# Mutating a nanobody against Yersinia FlhE

FlhE is a flagellar protein from Yersinia, and the sequence used here may cover only one domain. The site lay mostly on β-strands, where exposed hydrophobic side chains sat among acidic and polar ones.

Target sequence: MLTCLSRRVLVGLFSIGILPLNAMASGSWVADDIGITQSVRGVAISAKPLQSPVALAQDNARIVSISWRYQLMSAAPDGLQVKLCTPTRCMPLEGGSGLSRGLAGEAAATQLTFIYFIAGKGRVNPPLQVINHQVIVNYR

Starting nanobody: EVQLVESGGGLVQPGRSLTLSCAASGFIFSISNMGWYRQAPGKQRELVAAIKDAGTLYADSVKGRFTISRDNAKNSIYLQMNSLRPEDTALYYCAAFPPVDPTTYWGQGTQVTVSS

Backbone model:
Amino acid sequence: MLTCLSRRVLVGLFSIGILPLNAMASGSWVADDIGITQSVRGVAISAKPLQSPVALAQDNARIVSISWRYQLMSAAPDGLQVKLCTPTRCMPLEGGSGLSRGLAGEAAATQLTFIYFIAGKGRVNPPLQVINHQVIVNYR
Amino acid sequence: EVQLVESGGGLVQPGRSLTLSCAASGFIFSISNMGWYRQAPGKQRELVAAIKDAGTLYADSVKGRFTISRDNAKNSIYLQMNSLRPEDTALYYCAAFPPVDPTTYWGQGTQVTVSS
């Protein structure tokens, strides 16, 4: 009688502790990589795509928002345009870091690519050097 | 505590080679973005080479002459510098970008001087 109550209570306590957290929590994943270098204007350069380092628990999960950062070695050159893209669409990035809903509704398991472009013609001195970039993908 | 200790700098003649080493501790080395950076007098610090996993990135000015490598068993990265030129003269820094951590960690630097 006590043994059966103890098992039921233990199962109930473990289930309550786990179920509320899993059932109510939005998920997230983080990925980062080395960036790119670019010494010329007018040529877009795509970095290596980023993706979740672990399989998502929900295979139909959708992006809610993305926190992003890219770090430059020097001040941004005039005319720098940076965007973050899924295979289907892009969002522009304003400044070196931020939080955006511009890719909301895209598949959470998607690849994300930083694309760097410097408007104009000629060379950039000092060259654009992206030493690190990162995404934190919040999904549901 | 994160520590990055560079070694292997020195004075060499143009056309010679040097190998720099950076021993790292205090973070998960094998999954971190790491690299070599340099600063010449009166200039901004610049990327030389970076490594994460098997991927590498080089400054255009050093492609074909410098090679970055990583030894996870020794928690170390290396820079093999061949065909050194006077313009390679700089203080060379090891840097680490551990995942999620917004802090960039820098070593103290090792001086490389290329002069005839």

All structures and binding changes were computed, and none was measured at the bench. Numbering runs sequentially along each chain, without an antibody scheme. Each trial mutated the best design so far, called the template.

In the starting model, CDR2 lay along FlhE D32 to I36, CDR3 reached FlhE I131, N132 and Q134, and framework side chains gathered around FlhE M73.

## Trial 1: L57N

The L57N variant was predicted to be severely impaired in binding. In CDR2, L57 had rested against FlhE I36, and with asparagine there the nanobody could not be placed reliably. Losing a hydrophobic contact without compensation may have been the cause in this background. The template stayed.

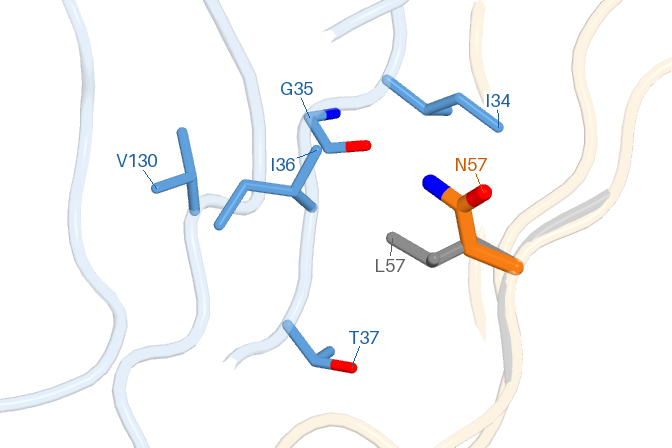
L57N laid onto the earlier pose near FlhE I36 and T37, with the old side chain gray, the new one orange and target residues blue. In every panel, a dashed line is a polar contact in that particular model; the description keeps to bonds found in a majority of the models.

## Trial 2: F97Q/P102L

With F97Q/P102L applied, contact with FlhE was expected to weaken. In CDR3, F97 had packed against FlhE I131 and N132, whereas glutamine hydrogen-bonded to FlhE Q71. L102 leaned on FlhE R69, which proline had only grazed. The pose shifted, and nanobody N33 and Y37 lost contacts. Removing the ring plausibly cost hydrophobic burial, but neither mutation was isolated, and neither was kept.

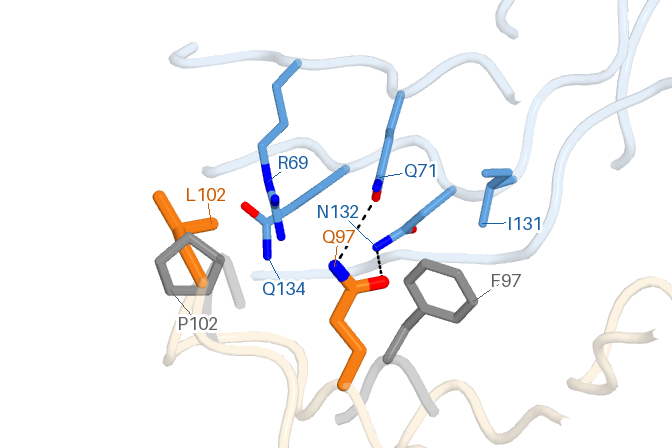
F97Q/P102L beside FlhE R69, Q71, I131 and N132.

## Trial 3: P98I

The computed outcome of P98I was a much more stable complex. This CDR3 proline had made no lasting contact, and isoleucine only brushed FlhE R69 and Q134, while nanobody W106 left FlhE M73. These contacts do not explain the gain, though releasing proline's backbone constraint may have helped the loop settle. P98I joined the template.

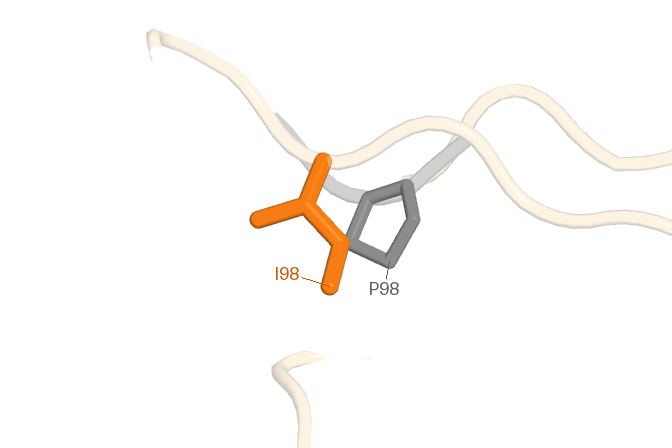
P98I, with no FlhE residue near enough to be drawn.

## Trial 4: P102G

Making P102G sent predicted binding down. In CDR3, P102 had skimmed FlhE R69 and Q71, and glycine retained only the touch on Q71. Elsewhere, nanobody K52 lost its salt bridge to FlhE D32 and F97 came off FlhE I131, although nanobody D60 and P99 gained contacts. A looser loop may have unsettled the wider interface. The template was unchanged.

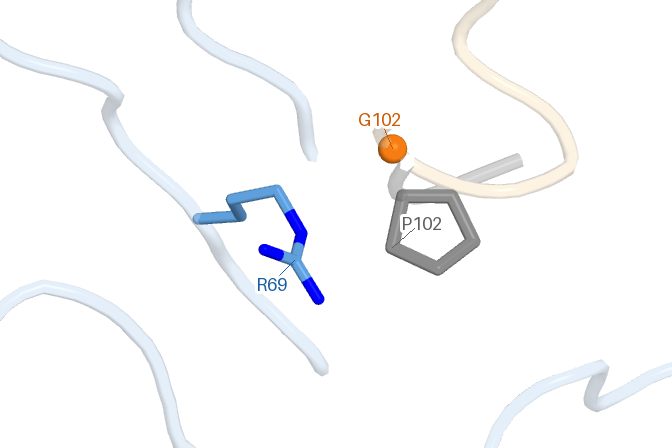
P102G next to FlhE R69.

## Trial 5: V100S/P102G

The modelled effect of V100S/P102G on binding was strongly unfavorable. In CDR3, V100 had packed against FlhE V30 and made a backbone hydrogen bond to FlhE Q134, while serine held no stable contact. The pair fared worse than P102G alone, suggesting that valine helped anchor the loop at this stage. Both mutations were dropped.

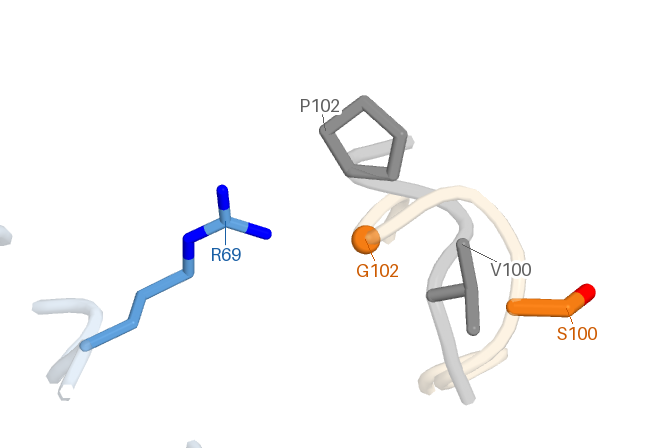
V100S/P102G near FlhE R69, with the old binder laid onto the new pose.

## Trial 6: G55N/V100S

In predicted binding, the G55N/V100S variant was impaired. N55 gave CDR2 a side chain to lay against FlhE I34, which glycine had scarcely reached. S100 again lost the contact with FlhE V30 and only grazed FlhE Q134. Serine was the likelier culprit, given the previous trial, but neither mutation was retained.

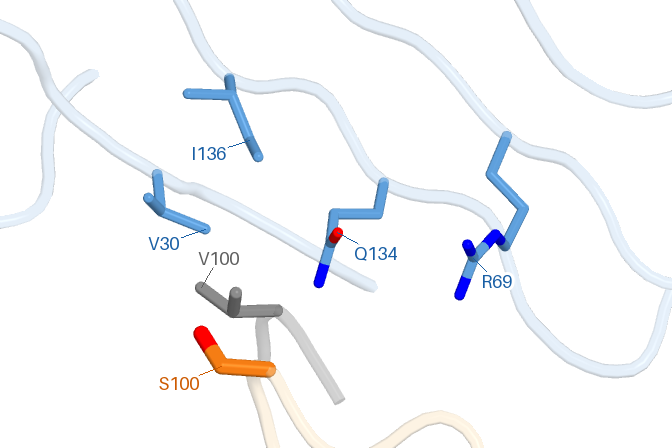
V100S with FlhE V30, R69 and Q134.

## Trial 7: P99N

With P99N in place, binding was expected to persist about unchanged. Proline and asparagine both sat at the fringe of FlhE V30, D32 and Q134, so this CDR3 side chain apparently contributed little in this template. Nanobody L57 gained a contact with FlhE G35, to no evident benefit. Proline stayed.

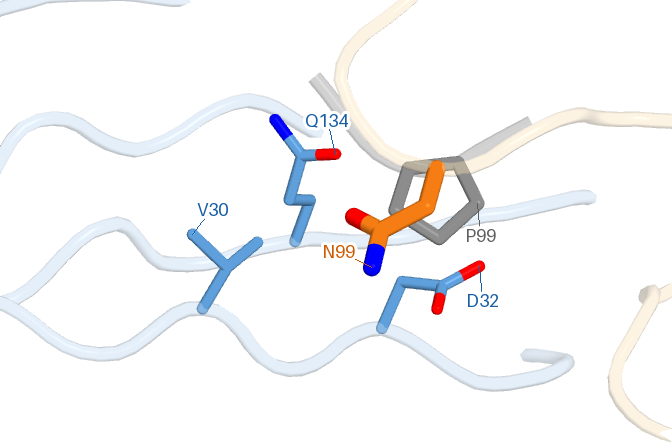
P99N beside FlhE V30, D32 and Q134.

## Trial 8: G55N/L57N

G55N/L57N stabilized the modelled complex. N55 hydrogen-bonded to FlhE D33 and packed against its I34 and K48. Where L57 had simply rested on FlhE I36 and T37, N57 kept the I36 contact and hydrogen-bonded to the target's G35 and T37 backbone and T37 side chain. Nanobody D60 also gained a bond to FlhE S39, while nanobody Q44 lost one to FlhE S74.

An amide both donates and accepts hydrogen bonds, which suits an exposed strand backbone. Yet L57N alone had fared very badly, so it presumably needed support from N55, the earlier P98I, or both. The pair entered the template.

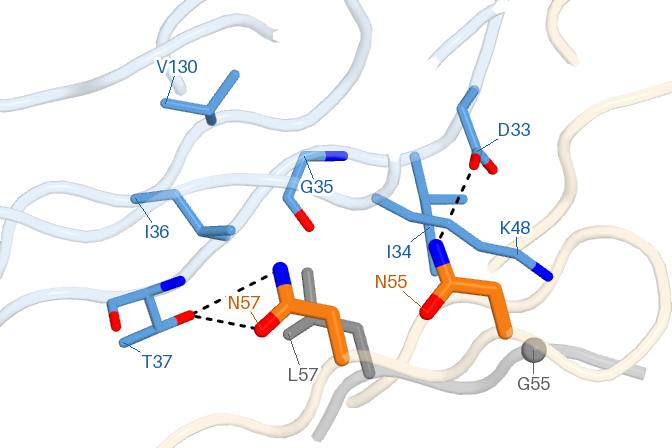
G55N/L57N along FlhE D33 to T37 and K48.

## Trial 9: I51Y/D101E

Making I51Y/D101E lowered computed binding sharply. At CDR2 position 51, either side chain only grazed FlhE I34, and in CDR3, E101 lost aspartate's faint touch on FlhE R69. Those local contacts explain little. Nanobody Y37 and L47 also left FlhE I131, and N57 lost its bond to the FlhE T37 backbone, so the larger side chains may have acted indirectly. Neither was kept.

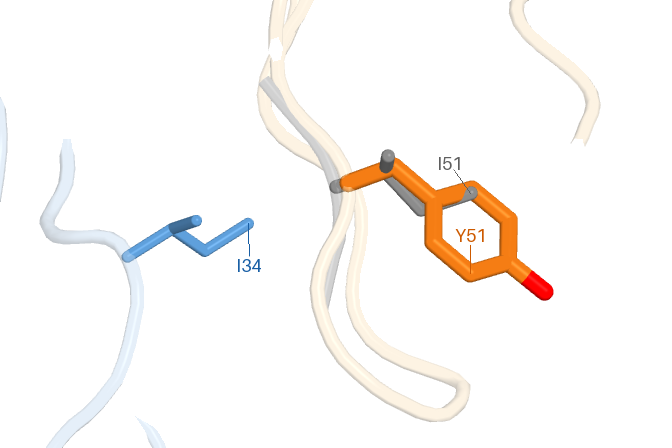
I51Y near FlhE I34.

## Trial 10: N55K/Y58S

For N55K/Y58S, the predicted effect on binding was highly unfavorable. K55 formed a salt bridge with FlhE D33 but gave up asparagine's packing on FlhE I34 and K48. Further along CDR2, S58 lost tyrosine's light contact with FlhE T37, and the adjacent N57 slid from FlhE I36 to I34. The new charge pair apparently could not offset these losses, whichever mutation caused them. The template stood.

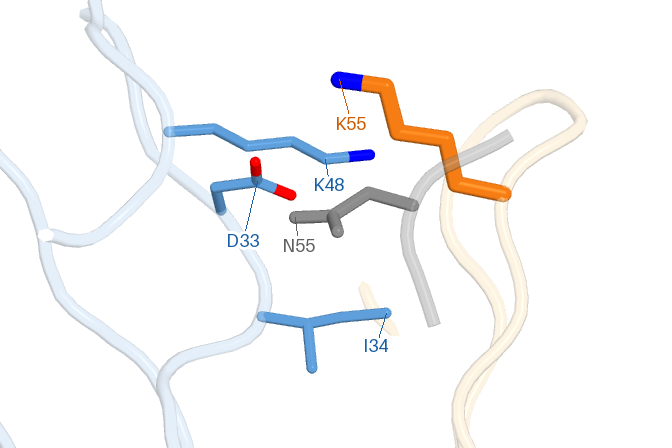
N55K with FlhE D33, I34 and K48.

## Trial 11: A50T/K52N

The A50T/K52N variant was badly impaired in modelled binding, and no reliable complex emerged. In CDR2, A50 had fitted against FlhE I34, while K52 lay over FlhE D32 and D33 and salt-bridged D32. Threonine may have crowded a snug contact, and neutral asparagine could not replace the salt bridge. Either could have been responsible, and both were discarded.

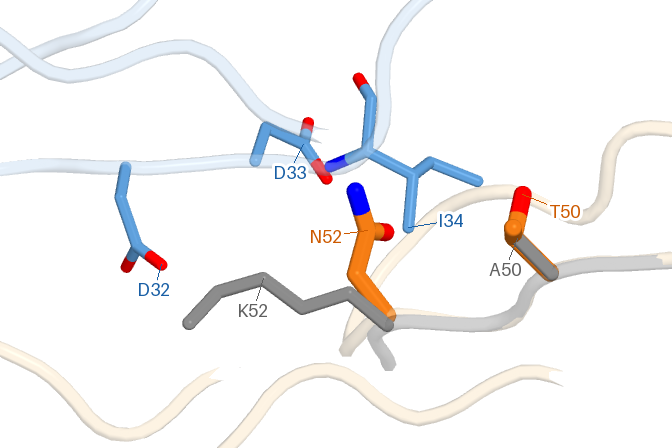
A50T/K52N laid onto the earlier pose beside FlhE D32, D33 and I34.

## Trial 12: P102G/T104L

When P102G/T104L was applied, contact with FlhE was predicted to strengthen. In CDR3, T104 had hardly touched FlhE Q71, but leucine packed against FlhE I131, a natural hydrophobic partner. G102 remained peripheral. The gain came despite nanobody Y37 and L47 leaving FlhE I131, and V100 leaving FlhE V30.

Because P102G alone had hurt an earlier template, leucine seemed the likelier contributor, though glycine may have helped it reach. Both were carried forward.

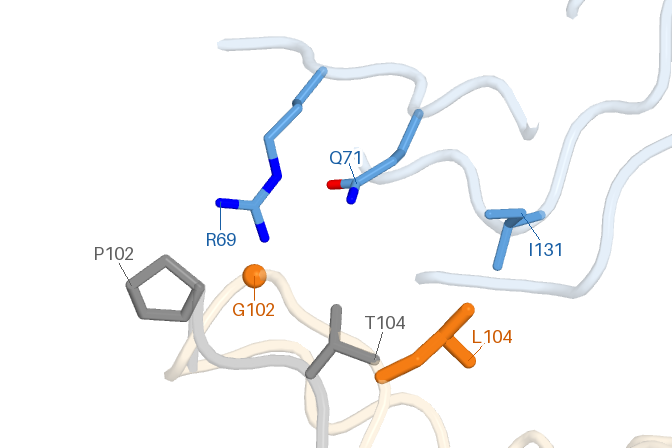
P102G/T104L near FlhE R69, Q71 and I131.

## Trial 13: K52R/P99N

The computed outcome of K52R/P99N was a greatly destabilized complex. R52 kept the salt bridge to FlhE D32, but its packing moved from the target's D32 and D33 to D33 and I34. By now, nanobody P99 packed on FlhE D32 and made a backbone hydrogen bond to FlhE R69, whereas N99 offered only a hydrogen bond to R69. P99N might therefore no longer have been harmless, and arginine could not take sole blame. Neither was adopted.

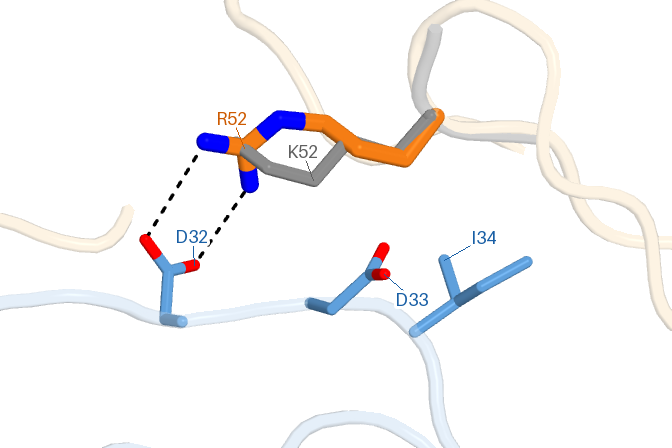
K52R against FlhE D32, D33 and I34.

## Trial 14: N55D/N57F

Making N55D/N57F drove predicted binding far down and left no trustworthy pose. Aspartate would have put a negative charge beside FlhE D33, to which N55 had hydrogen-bonded. Phenylalanine could not reproduce the bonds from N57 to FlhE G35 and T37. Both were plausible causes, and the template kept its asparagines.

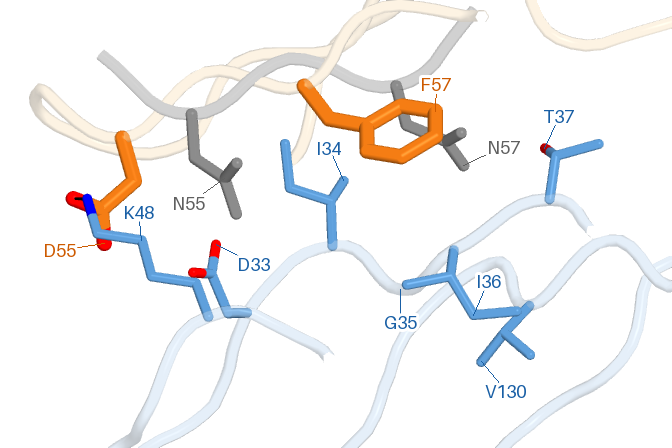
N55D/N57F laid onto the earlier pose along FlhE D33 to T37 and K48.

## Trial 15: N57Y/F97S

The expected effect of N57Y/F97S on binding was very unfavorable, again without a dependable pose. Tyrosine replaced the amide that had bonded to FlhE G35 and T37, and serine removed the ring covering FlhE Q71, I131 and N132. Disturbing CDR2 and CDR3 together was probably too much, though their shares could not be separated. The template was retained.

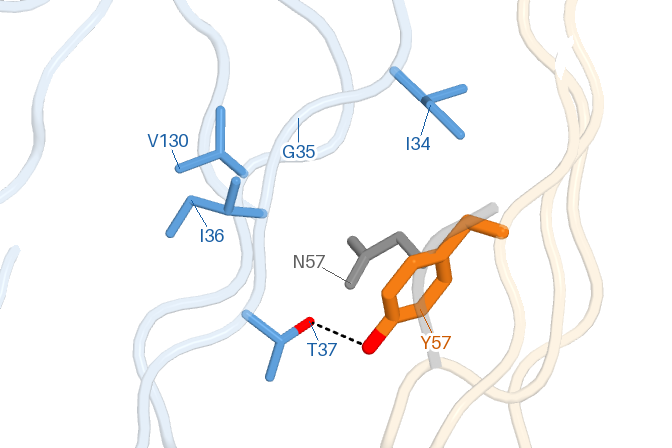
N57Y laid onto the earlier pose near FlhE G35, I36 and T37.

## Trial 16: N55G/N57L

Binding of the N55G/N57L variant, which restored the starting CDR2, was predicted to be impaired. G55 only brushed FlhE I34, and L57 covered FlhE G35 to T37 without hydrogen bonds. Nanobody A50 also left FlhE I34, and K52 lost its salt bridge to FlhE D32. As in trial 8, the asparagine pair appeared to seat CDR2 better, and it stayed.

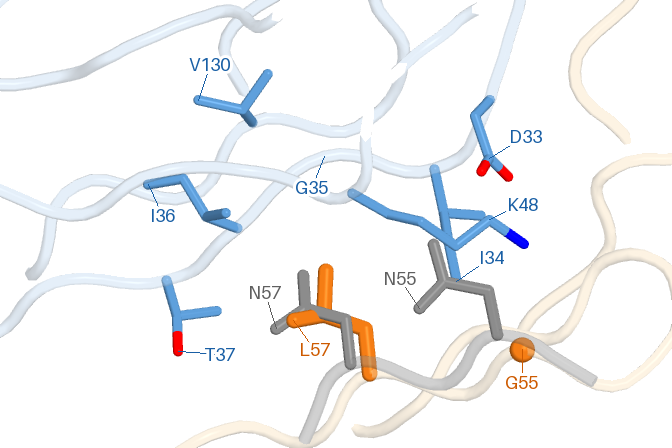
N55G/N57L beside FlhE D33 to T37 and K48.

## The final design and what FlhE favors

The best design came from trial 12. It carried G55N/L57N/P98I/P102G/T104L, had a confidently modelled interface, and was predicted to bind far better than the start.

Final nanobody: EVQLVESGGGLVQPGRSLTLSCAASGFIFSISNMGWYRQAPGKQRELVAAIKDANTNYADSVKGRFTISRDNAKNSIYLQMNSLRPEDTALYYCAAFIPVDGTLYWGQGTQVTVSS

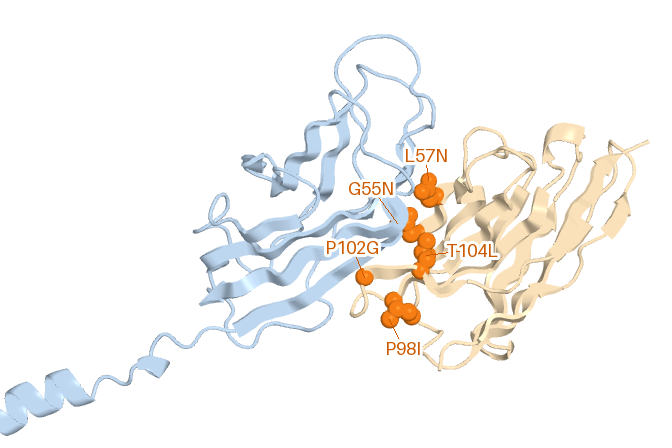
The final complex, with FlhE pale blue, the nanobody pale orange and side chains that differ from the start as orange spheres.

Along FlhE D32 to T37, the predictions favored a CDR2 combining close packing with polar bonds. Nanobody A50 sat on FlhE I34, K52 paired with FlhE D32, and neutral amides at 55 and 57 together bonded to the strand. Around FlhE I131, they favored hydrophobic cover from an aromatic F97 and an aliphatic L104, in a CDR3 carrying I98, P99 and G102. Nanobody N33 linked FlhE I34 and I131, and framework Y37 and R45 held FlhE M73, though these positions were never varied.

The predictions argued against serine at nanobody position 100, and against L57N or P102G on its own. They also disfavored variants with a charge at 55, an aromatic ring at 57, a polar residue at 97, or replacements at 50 to 52, although all of that evidence came from paired mutations.